# A nanobody against a YlxR domain-containing protein

An arginine on a loop of the target, a YlxR domain-containing protein, meets the starting nanobody through a salt bridge, a hydrogen bond and close side-chain contact. The site around it mixes charged and nonpolar residues.

Target sequence: MRTCVGCRAKAAKTELLRVVAVEGAVVPDLRGRSPGRGAHLHVDPGCLALAEKRRAFPRALRVDGPLETTAVRALLESS

Starting nanobody (VHH): DVQLQASGGGSVQAGGSLRLSCVASQNIEDILLMGWYRQVPGSQRERVALISEALINYAGSVEGRFTISRDNAKNSIYLQMNNLKPEDSAVYYCRALRNSVYWGQGTQVTVSS

The two are predicted to dock like this:
Amino acid sequence: MRTCVGCRAKAAKTELLRVVAVEGAVVPDLRGRSPGRGAHLHVDPGCLALAEKRRAFPRALRVDGPLETTAVRALLESS
Amino acid sequence: DVQLQASGGGSVQAGGSLRLSCVASQNIEDILLMGWYRQVPGSQRERVALISEALINYAGSVEGRFTISRDNAKNSIYLQMNNLKPEDSAVYYCRALRNSVYWGQGTQVTVSS
Repeated sequence: MRTCVGCRAKAAKTELLRVVAVEGAVVPDLRGRSPGRGAHLHVDPGCLALAEKRRAFPRALRVDGPLETTAVRALLESS
Repeated sequence: DVQLQASGGGSVQAGGSLRLSCVASQNIEDILLMGWYRQVPGSQRERVALISEALINYAGSVEGRFTISRDNAKNSIYLQMNNLKPEDSAVYYCRALRNSVYWGQGTQVTVSS
């Protein structure tokens, strides 16, 4: 089980998108093999918005300063 | 470029089952994310299910009834659709994300009351 950093609900690890910090950005880890600390997020634009509002990514990923979320947003909004 | 061929659509009565298949032209181990989307005429395509090495995701409306799976040896993903409902009727599309987004041709699913 893992906690969504947006809505804070628990879900199975495979139900949540793992993300990592890379060069000032939050990057999807679709293979699950990226090293380092990860955070987990529902595949849901609402959960992304909550995580951004709460500044959850820098805290969860233990990095200083703000992180860009454009890669995650693009994945969630691709049609 | 990734080419995708979807198959397995058809007509069934409510409560029935269908299994969709999608075969990729490339080794799916090189494809980051695959999935199924569906579209009813006059509406936008909606996500049904996604699969990667680390992620399995379902839309809430199908969770518990549909199962997405992957077979690397056959370069395929599948969607097992159980307990089908009339509202599941749609054209189903396979989608792959590699260097860009690729779509297959649709396969029609029709569920009668």

All structures and outcomes here are predictions from a structural model, and none has been verified by measurement. Residues are numbered sequentially along each chain, without an antibody numbering scheme.

The arginine is target R31. In the binder's CDR2, E53 pairs with it and with target R33, while binder A54 and I56 form backbone hydrogen bonds with target L30 and T14, respectively. CDR1 also reaches target L30 and R31, and R95 of CDR3 hydrogen-bonds to target S78. Each step makes one substitution in the best design so far and is judged against that design.

## CDR1 and CDR2 across the site

What does L33F do in the binder's CDR1? Predicted affinity falls. The leucine rests against target L30, whereas the phenylalanine variant cannot be placed on the target with confidence. Both side chains are nonpolar, so the larger, flatter ring may simply be a poorer match in shape. The binder keeps L33.

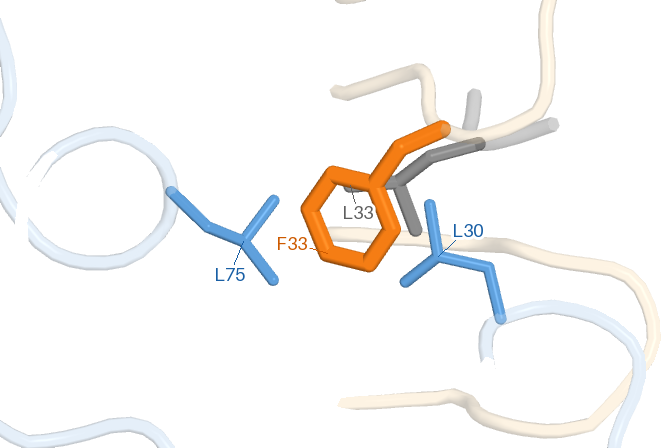
L33F near target L30 and L75, with the old side chain in gray, the new one in orange and target residues in blue. Only one of the repeated predictions is pictured each time, with dashes for its possible hydrogen bonds; the discussion ignores those that don't recur across predictions.

How does S52T fare in CDR2? The variant is expected to be a weaker binder. Serine lies against target L30 and hydrogen-bonds to its backbone, but the threonine variant has no reliable bound arrangement. Since threonine retains a hydroxyl and adds a methyl group, crowding is a reasonable inference. Serine stays.

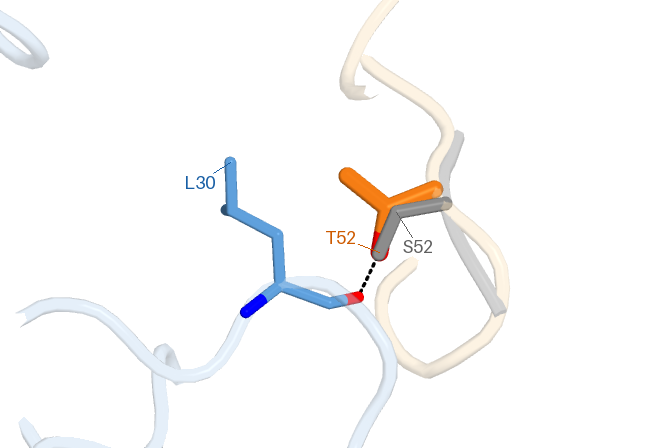
S52T beside target L30.

What comes of L55I, further along CDR2? The substitution is computed to be unfavorable. Binder L55 touches two nonpolar loop residues of the target, L16 and V43, and with isoleucine the position of the binder becomes uncertain. The two side chains are equal in size, but isoleucine branches closer to the backbone. This suggests that shape matters here as well as greasiness, and L55 is retained.

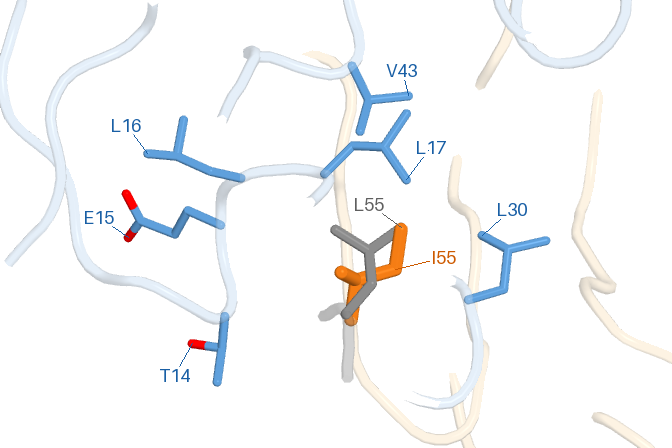
L55I among target T14, E15, L16, L17, L30 and V43.

What follows from E53W? Predicted affinity is lower, so E53 remains. The binder's glutamate lies along target R31 and forms salt bridges with both target R31 and R33. Tryptophan can stack against arginine but cannot balance its charge, which probably accounts for the loss, although the variant's own contacts are uncertain.

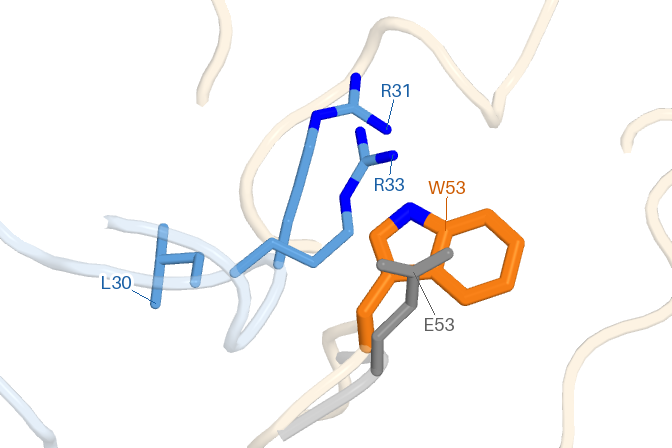
E53W with target L30, R31 and R33.

What happens with L50D? Predicted affinity falls, and the substitution is dropped. Binder L50, in CDR2, only grazes target V43, and the aspartate variant has no dependable placement, so the contacts explain little. Leucine may matter for the way it supports the neighboring binder surface.

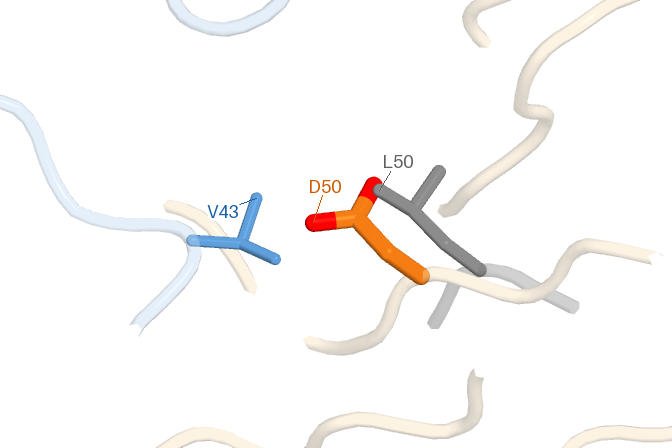
L50D near target V43.

## The CDR2 backbone and its side chains

What is the effect of L55P? Predicted affinity falls sharply. The leucine's contact with target L16 and V43 gives way to a complex that cannot be modelled with confidence. Proline has less reach and restricts the backbone, here between two binder residues whose main chains bond to the target. Either property could contribute, and the leucine is kept.

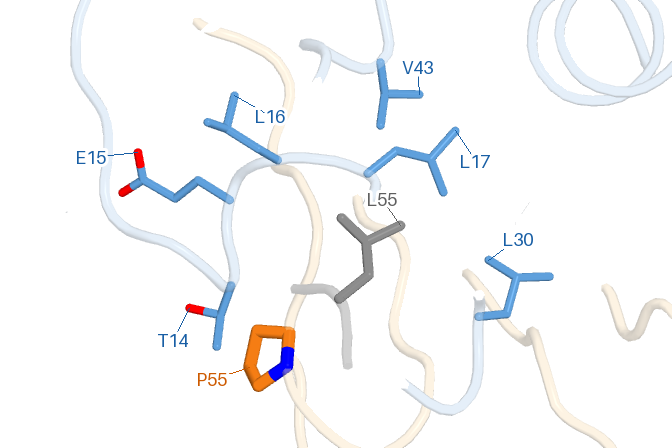
L55P laid onto the earlier design's pose, with target T14, E15, L16, L17, L30 and V43.

How does the design respond to I56L, one position along? Predicted affinity rises, and this variant becomes the best design so far. Both isoleucine and leucine make a main-chain hydrogen bond to the backbone of T14, in a helix of the target. Elsewhere, binder L32 gains a contact with target R31. The unchanged bond does not explain the gain, though moving the side-chain branch away from the backbone may let the loop settle more comfortably.

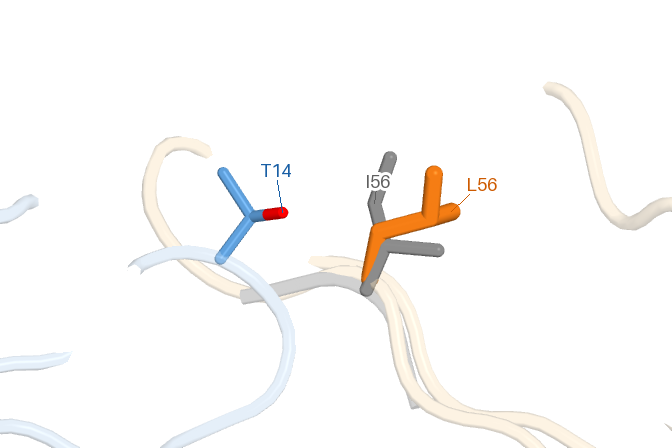
I56L next to target T14.

With leucine now at that position, what does L56V do? The variant is expected to be a weaker binder, and L56 is carried forward. The backbone bond to target T14 survives, so the difference presumably lies in the side chain. Valine, like the original isoleucine, branches at its beta carbon, the first atom out from the backbone. That both fare worse than leucine suggests that such branching suits this position poorly.

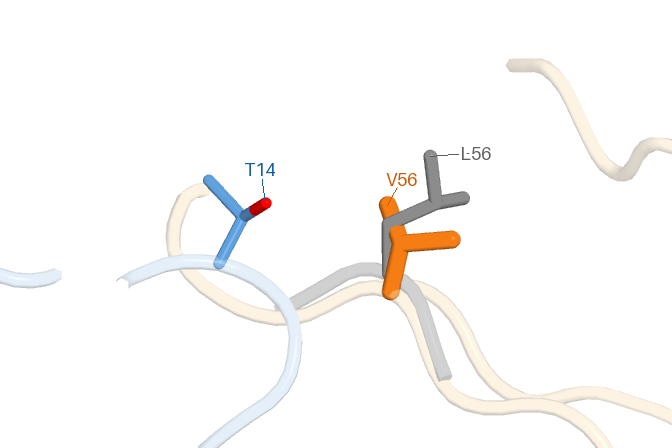
L56V next to target T14.

Where does S52V lead? Predicted affinity is far lower. Serine's contact with target L30 and its hydrogen bond to that residue's backbone have no clear counterpart in the valine variant, whose placement is unreliable. Valine both removes the hydroxyl and adds bulk. Because threonine also does poorly with a hydroxyl in place, bulk is likely part of the problem. The substitution is set aside.

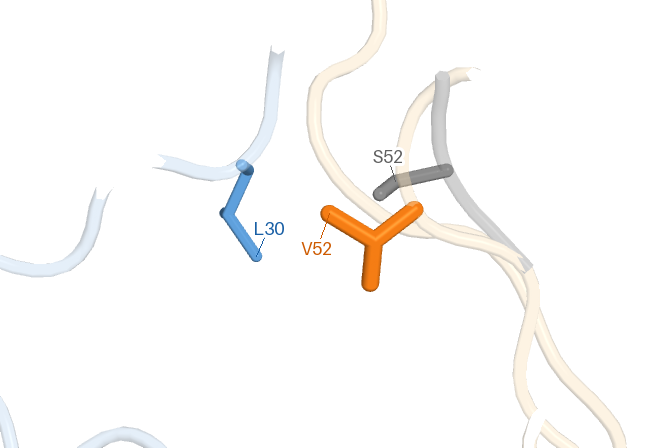
S52V superimposed on the earlier design's pose, beside target L30.

What does the amide of L55Q bring? It is computed to be strongly unfavorable. Leucine offers target L16 and V43 a hydrocarbon surface, while the glutamine variant finds no convincing fit. An amide in that spot would probably give up hydrogen bonds to water and receive none from these nonpolar side chains. The binder keeps its leucine.

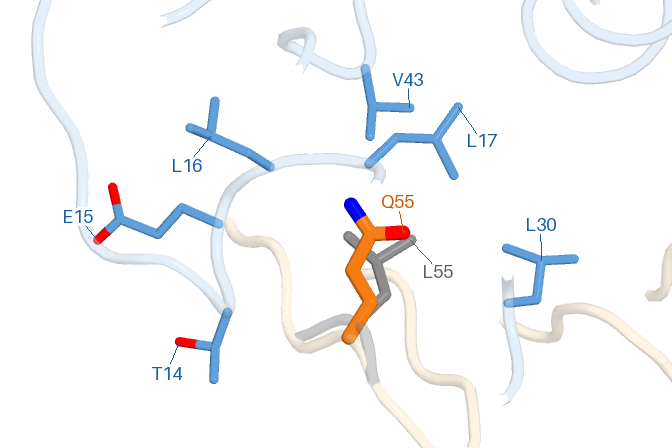
L55Q among target T14, E15, L16, L17, L30 and V43.

And L55E, which puts a charge at the same position? This variant is expected to be a much weaker binder and is not kept. It gives up the leucine that meets target L16 and V43, and its own contacts cannot be assigned reliably. Burying a carboxylate against nonpolar residues is generally costly, and nearby target E15 might add repulsion.

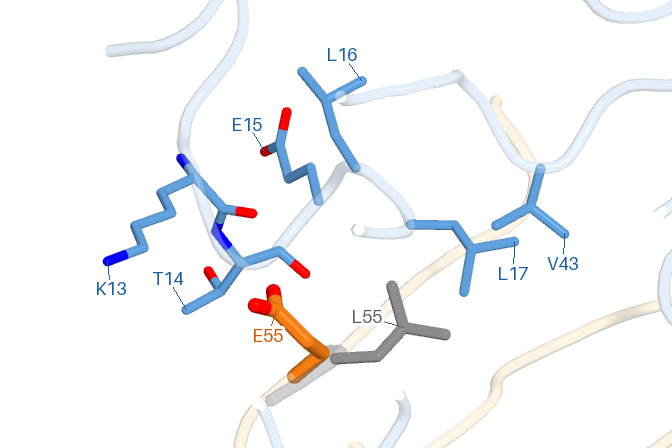
L55E laid onto the earlier design's pose, with target K13, T14, E15, L16, L17 and V43.

How does S52M turn out? Predicted affinity falls steeply, leaving serine in place. Methionine is flexible and nonpolar, which often suits a neighbor such as target L30. Yet serine is already close enough to touch that residue and bond to its backbone, and the methionine variant yields no trustworthy complex. The likely reading is that a long side chain has too little room.

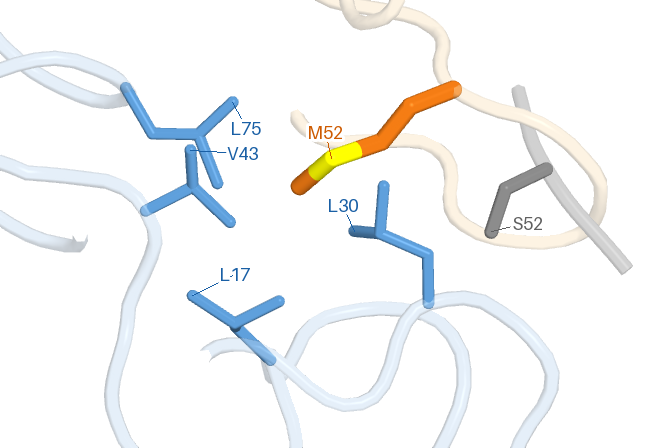
S52M with target L17, L30, V43 and L75.

What difference does L56F make? Predicted affinity is about the same, and the best design so far keeps L56. Phenylalanine preserves the backbone hydrogen bond to target T14. Like leucine, it is unbranched at the beta carbon, which fits the idea that shape near the main chain matters more here than overall size. The ring appears to be tolerated without adding anything.

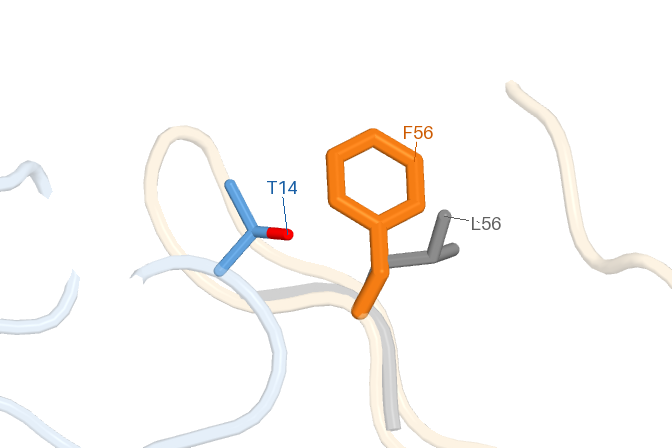
L56F next to target T14.

## Along the target's L30 and R31 loop

What results from adding a hydroxyl with A54S? The substitution is computed to be unfavorable. Binder A54 lies against target R31 and shares a backbone hydrogen bond with target L30. Serine keeps that bond and adds others to the backbones of target D29 and L30, but the contact with R31 disappears. The new bonds may not repay that loss and the cost of drawing a hydroxyl out of water, so extra hydrogen bonds alone are a poor guide. Alanine stays.

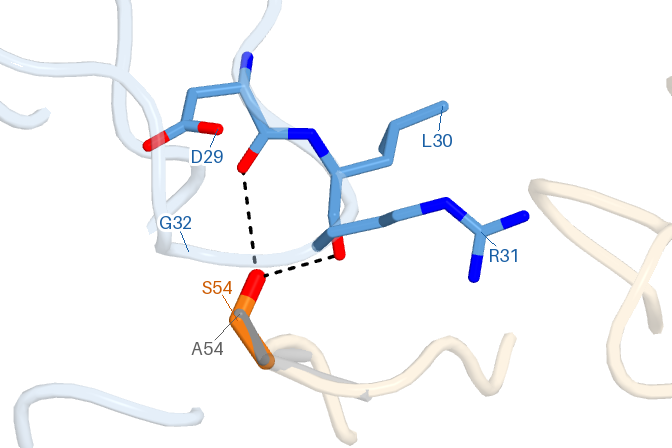
A54S along target D29, L30, R31 and G32.

What does L32E do in CDR1? Predicted affinity is much higher, and E32 joins L56 in the best design so far. The leucine touches target R31, whereas the glutamate rests against target L30. It also brings a negative charge toward the loop bearing target R31 and R33, so electrostatic attraction is a plausible cause. The shift in contact does not by itself account for so large a gain.

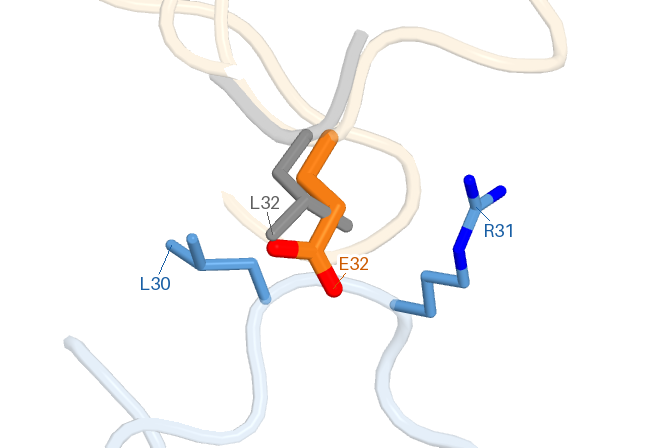
L32E beside target L30 and R31.

## CDR2 from target V43 to L30

How does N57I affect the design? The variant is expected to be a stronger binder, and I57 is carried forward. Asparagine touches target V43 and hydrogen-bonds to the backbone of target E15. Isoleucine gives up that bond and lies against both residues. Its neighbors adjust too: binder L55 trades target V43 for L17, in a strand, and the binder's framework R47 loses its close contact with V43. A nonpolar side chain probably covers this patch better than an amide, though the rearrangement may also contribute.

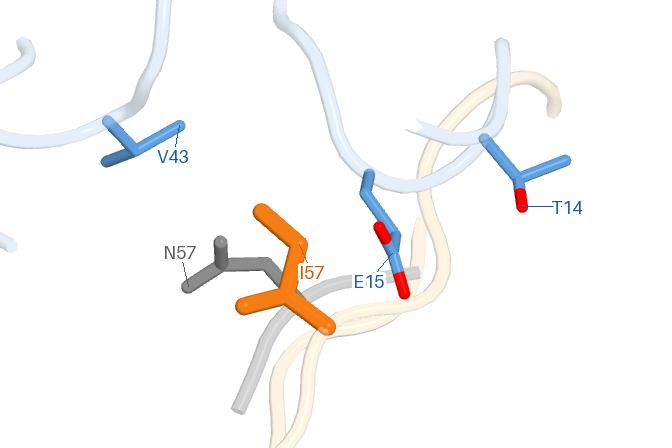
N57I with target T14, E15 and V43.

In this setting, what happens with L55W? Predicted affinity falls a long way. Binder L55 now sits against target L16 and L17, and the tryptophan variant has no well-defined position on the target. The double ring is probably too large. Together with isoleucine, proline, glutamine and glutamate, it points to a nonpolar space that closely matches leucine, which is retained.

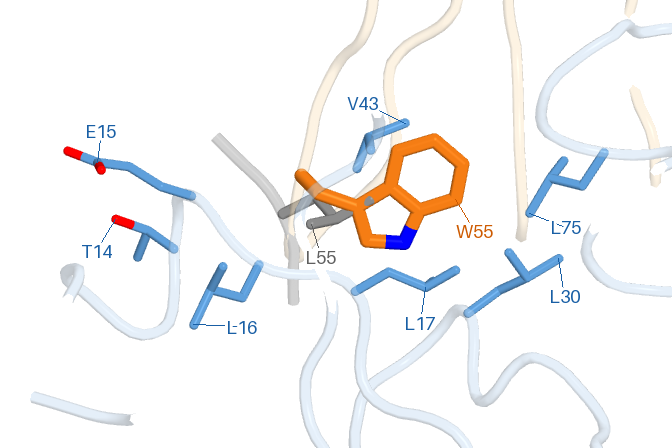
L55W among target T14, E15, L16, L17, L30, V43 and L75.

What is the outcome of L50Y? It is computed to be highly unfavorable, so L50 remains. Leucine only brushes target V43 and S79, and tyrosine makes no consistent contact with the target. A salt bridge between binder E32 and target R31, present in the best design so far, is also lost. As with aspartate, the effect may be indirect, arising from how this position supports the surrounding binder loops.

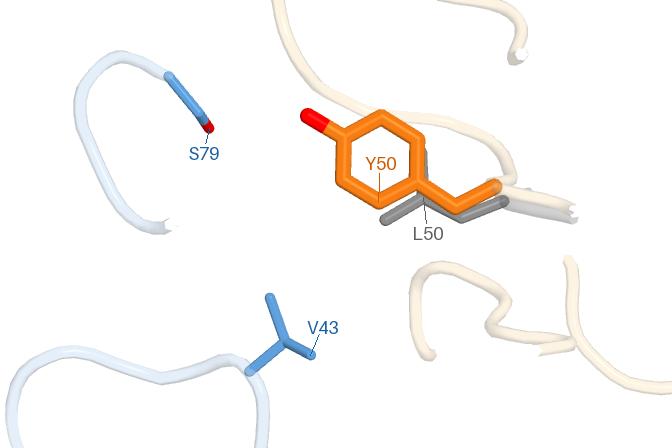
L50Y near target V43 and S79.

What comes of removing a side chain with S52G? Predicted affinity rises, and G52 is adopted. Serine's contact and hydrogen bond with target L30 vanish, and glycine has no lasting contact of its own. Binder A54 gains contact with target R31 but loses its backbone bond to target L30. The salt bridge from binder E32 to target R31 and the contact of binder L33 with target L30 also go.

These changes, mostly losses, do not explain the gain. Since threonine, valine and methionine all fare worse than serine, one inference is that this position is cramped, and that glycine gives the loop room or flexibility.

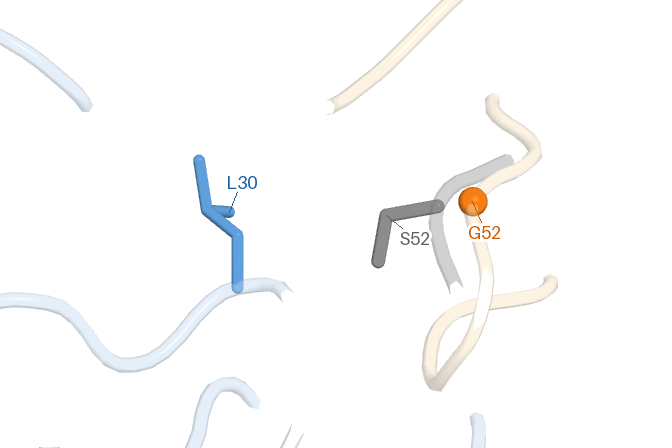
S52G beside target L30.

## The assembled interface

The best design overall carries L32E/S52G/I56L/N57I. Its predicted affinity is far higher than that of the starting nanobody, and its interface is modelled with confidence.

Final sequence: DVQLQASGGGSVQAGGSLRLSCVASQNIEDIELMGWYRQVPGSQRERVALIGEALLIYAGSVEGRFTISRDNAKNSIYLQMNNLKPEDSAVYYCRALRNSVYWGQGTQVTVSS

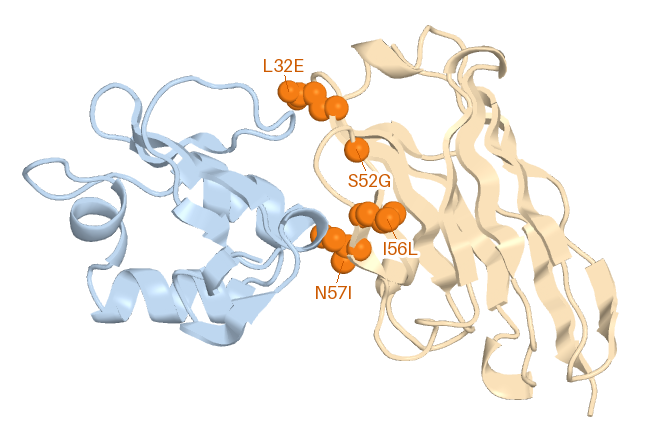
The whole final complex, with the target in pale blue, the binder in pale orange and the side chains changed by L32E/S52G/I56L/N57I as orange spheres.

CDR2 supplies much of the interface, with support on either side. The backbone of binder E29 bonds to target R31, and binder R95 bonds to target S78. In the binder's framework, Y37 meets target S79, while R47 touches target V43 and bonds to its backbone. Binder E63 remains close to the like charge of target E15. None of these supporting positions is varied, so their preferences are unknown.

## What this target wants from a binder

The predictions favor acidic side chains near the target's arginine loop: binder E53 to pair with target R31 and R33, and binder E32 beside target L30. Close to that loop they favor small residues, with glycine at binder position 52 and alanine at 54. Larger side chains at 52, serine at 54 and tryptophan at 53 are all disfavored.

On the nonpolar part of the site, they favor aliphatic side chains of a particular shape: leucine at binder position 55 against target L16 and L17, and isoleucine at 57 against target E15 and V43. Binder position 56 bonds to target T14 through its backbone and does better with leucine or phenylalanine than with beta-branched isoleucine or valine. The predictions also favor keeping the binder's leucines at 33 and 50, and they argue against aromatic rings at 33, 50 and 55, acids at 50 and 55, and glutamine, proline or even isoleucine at 55.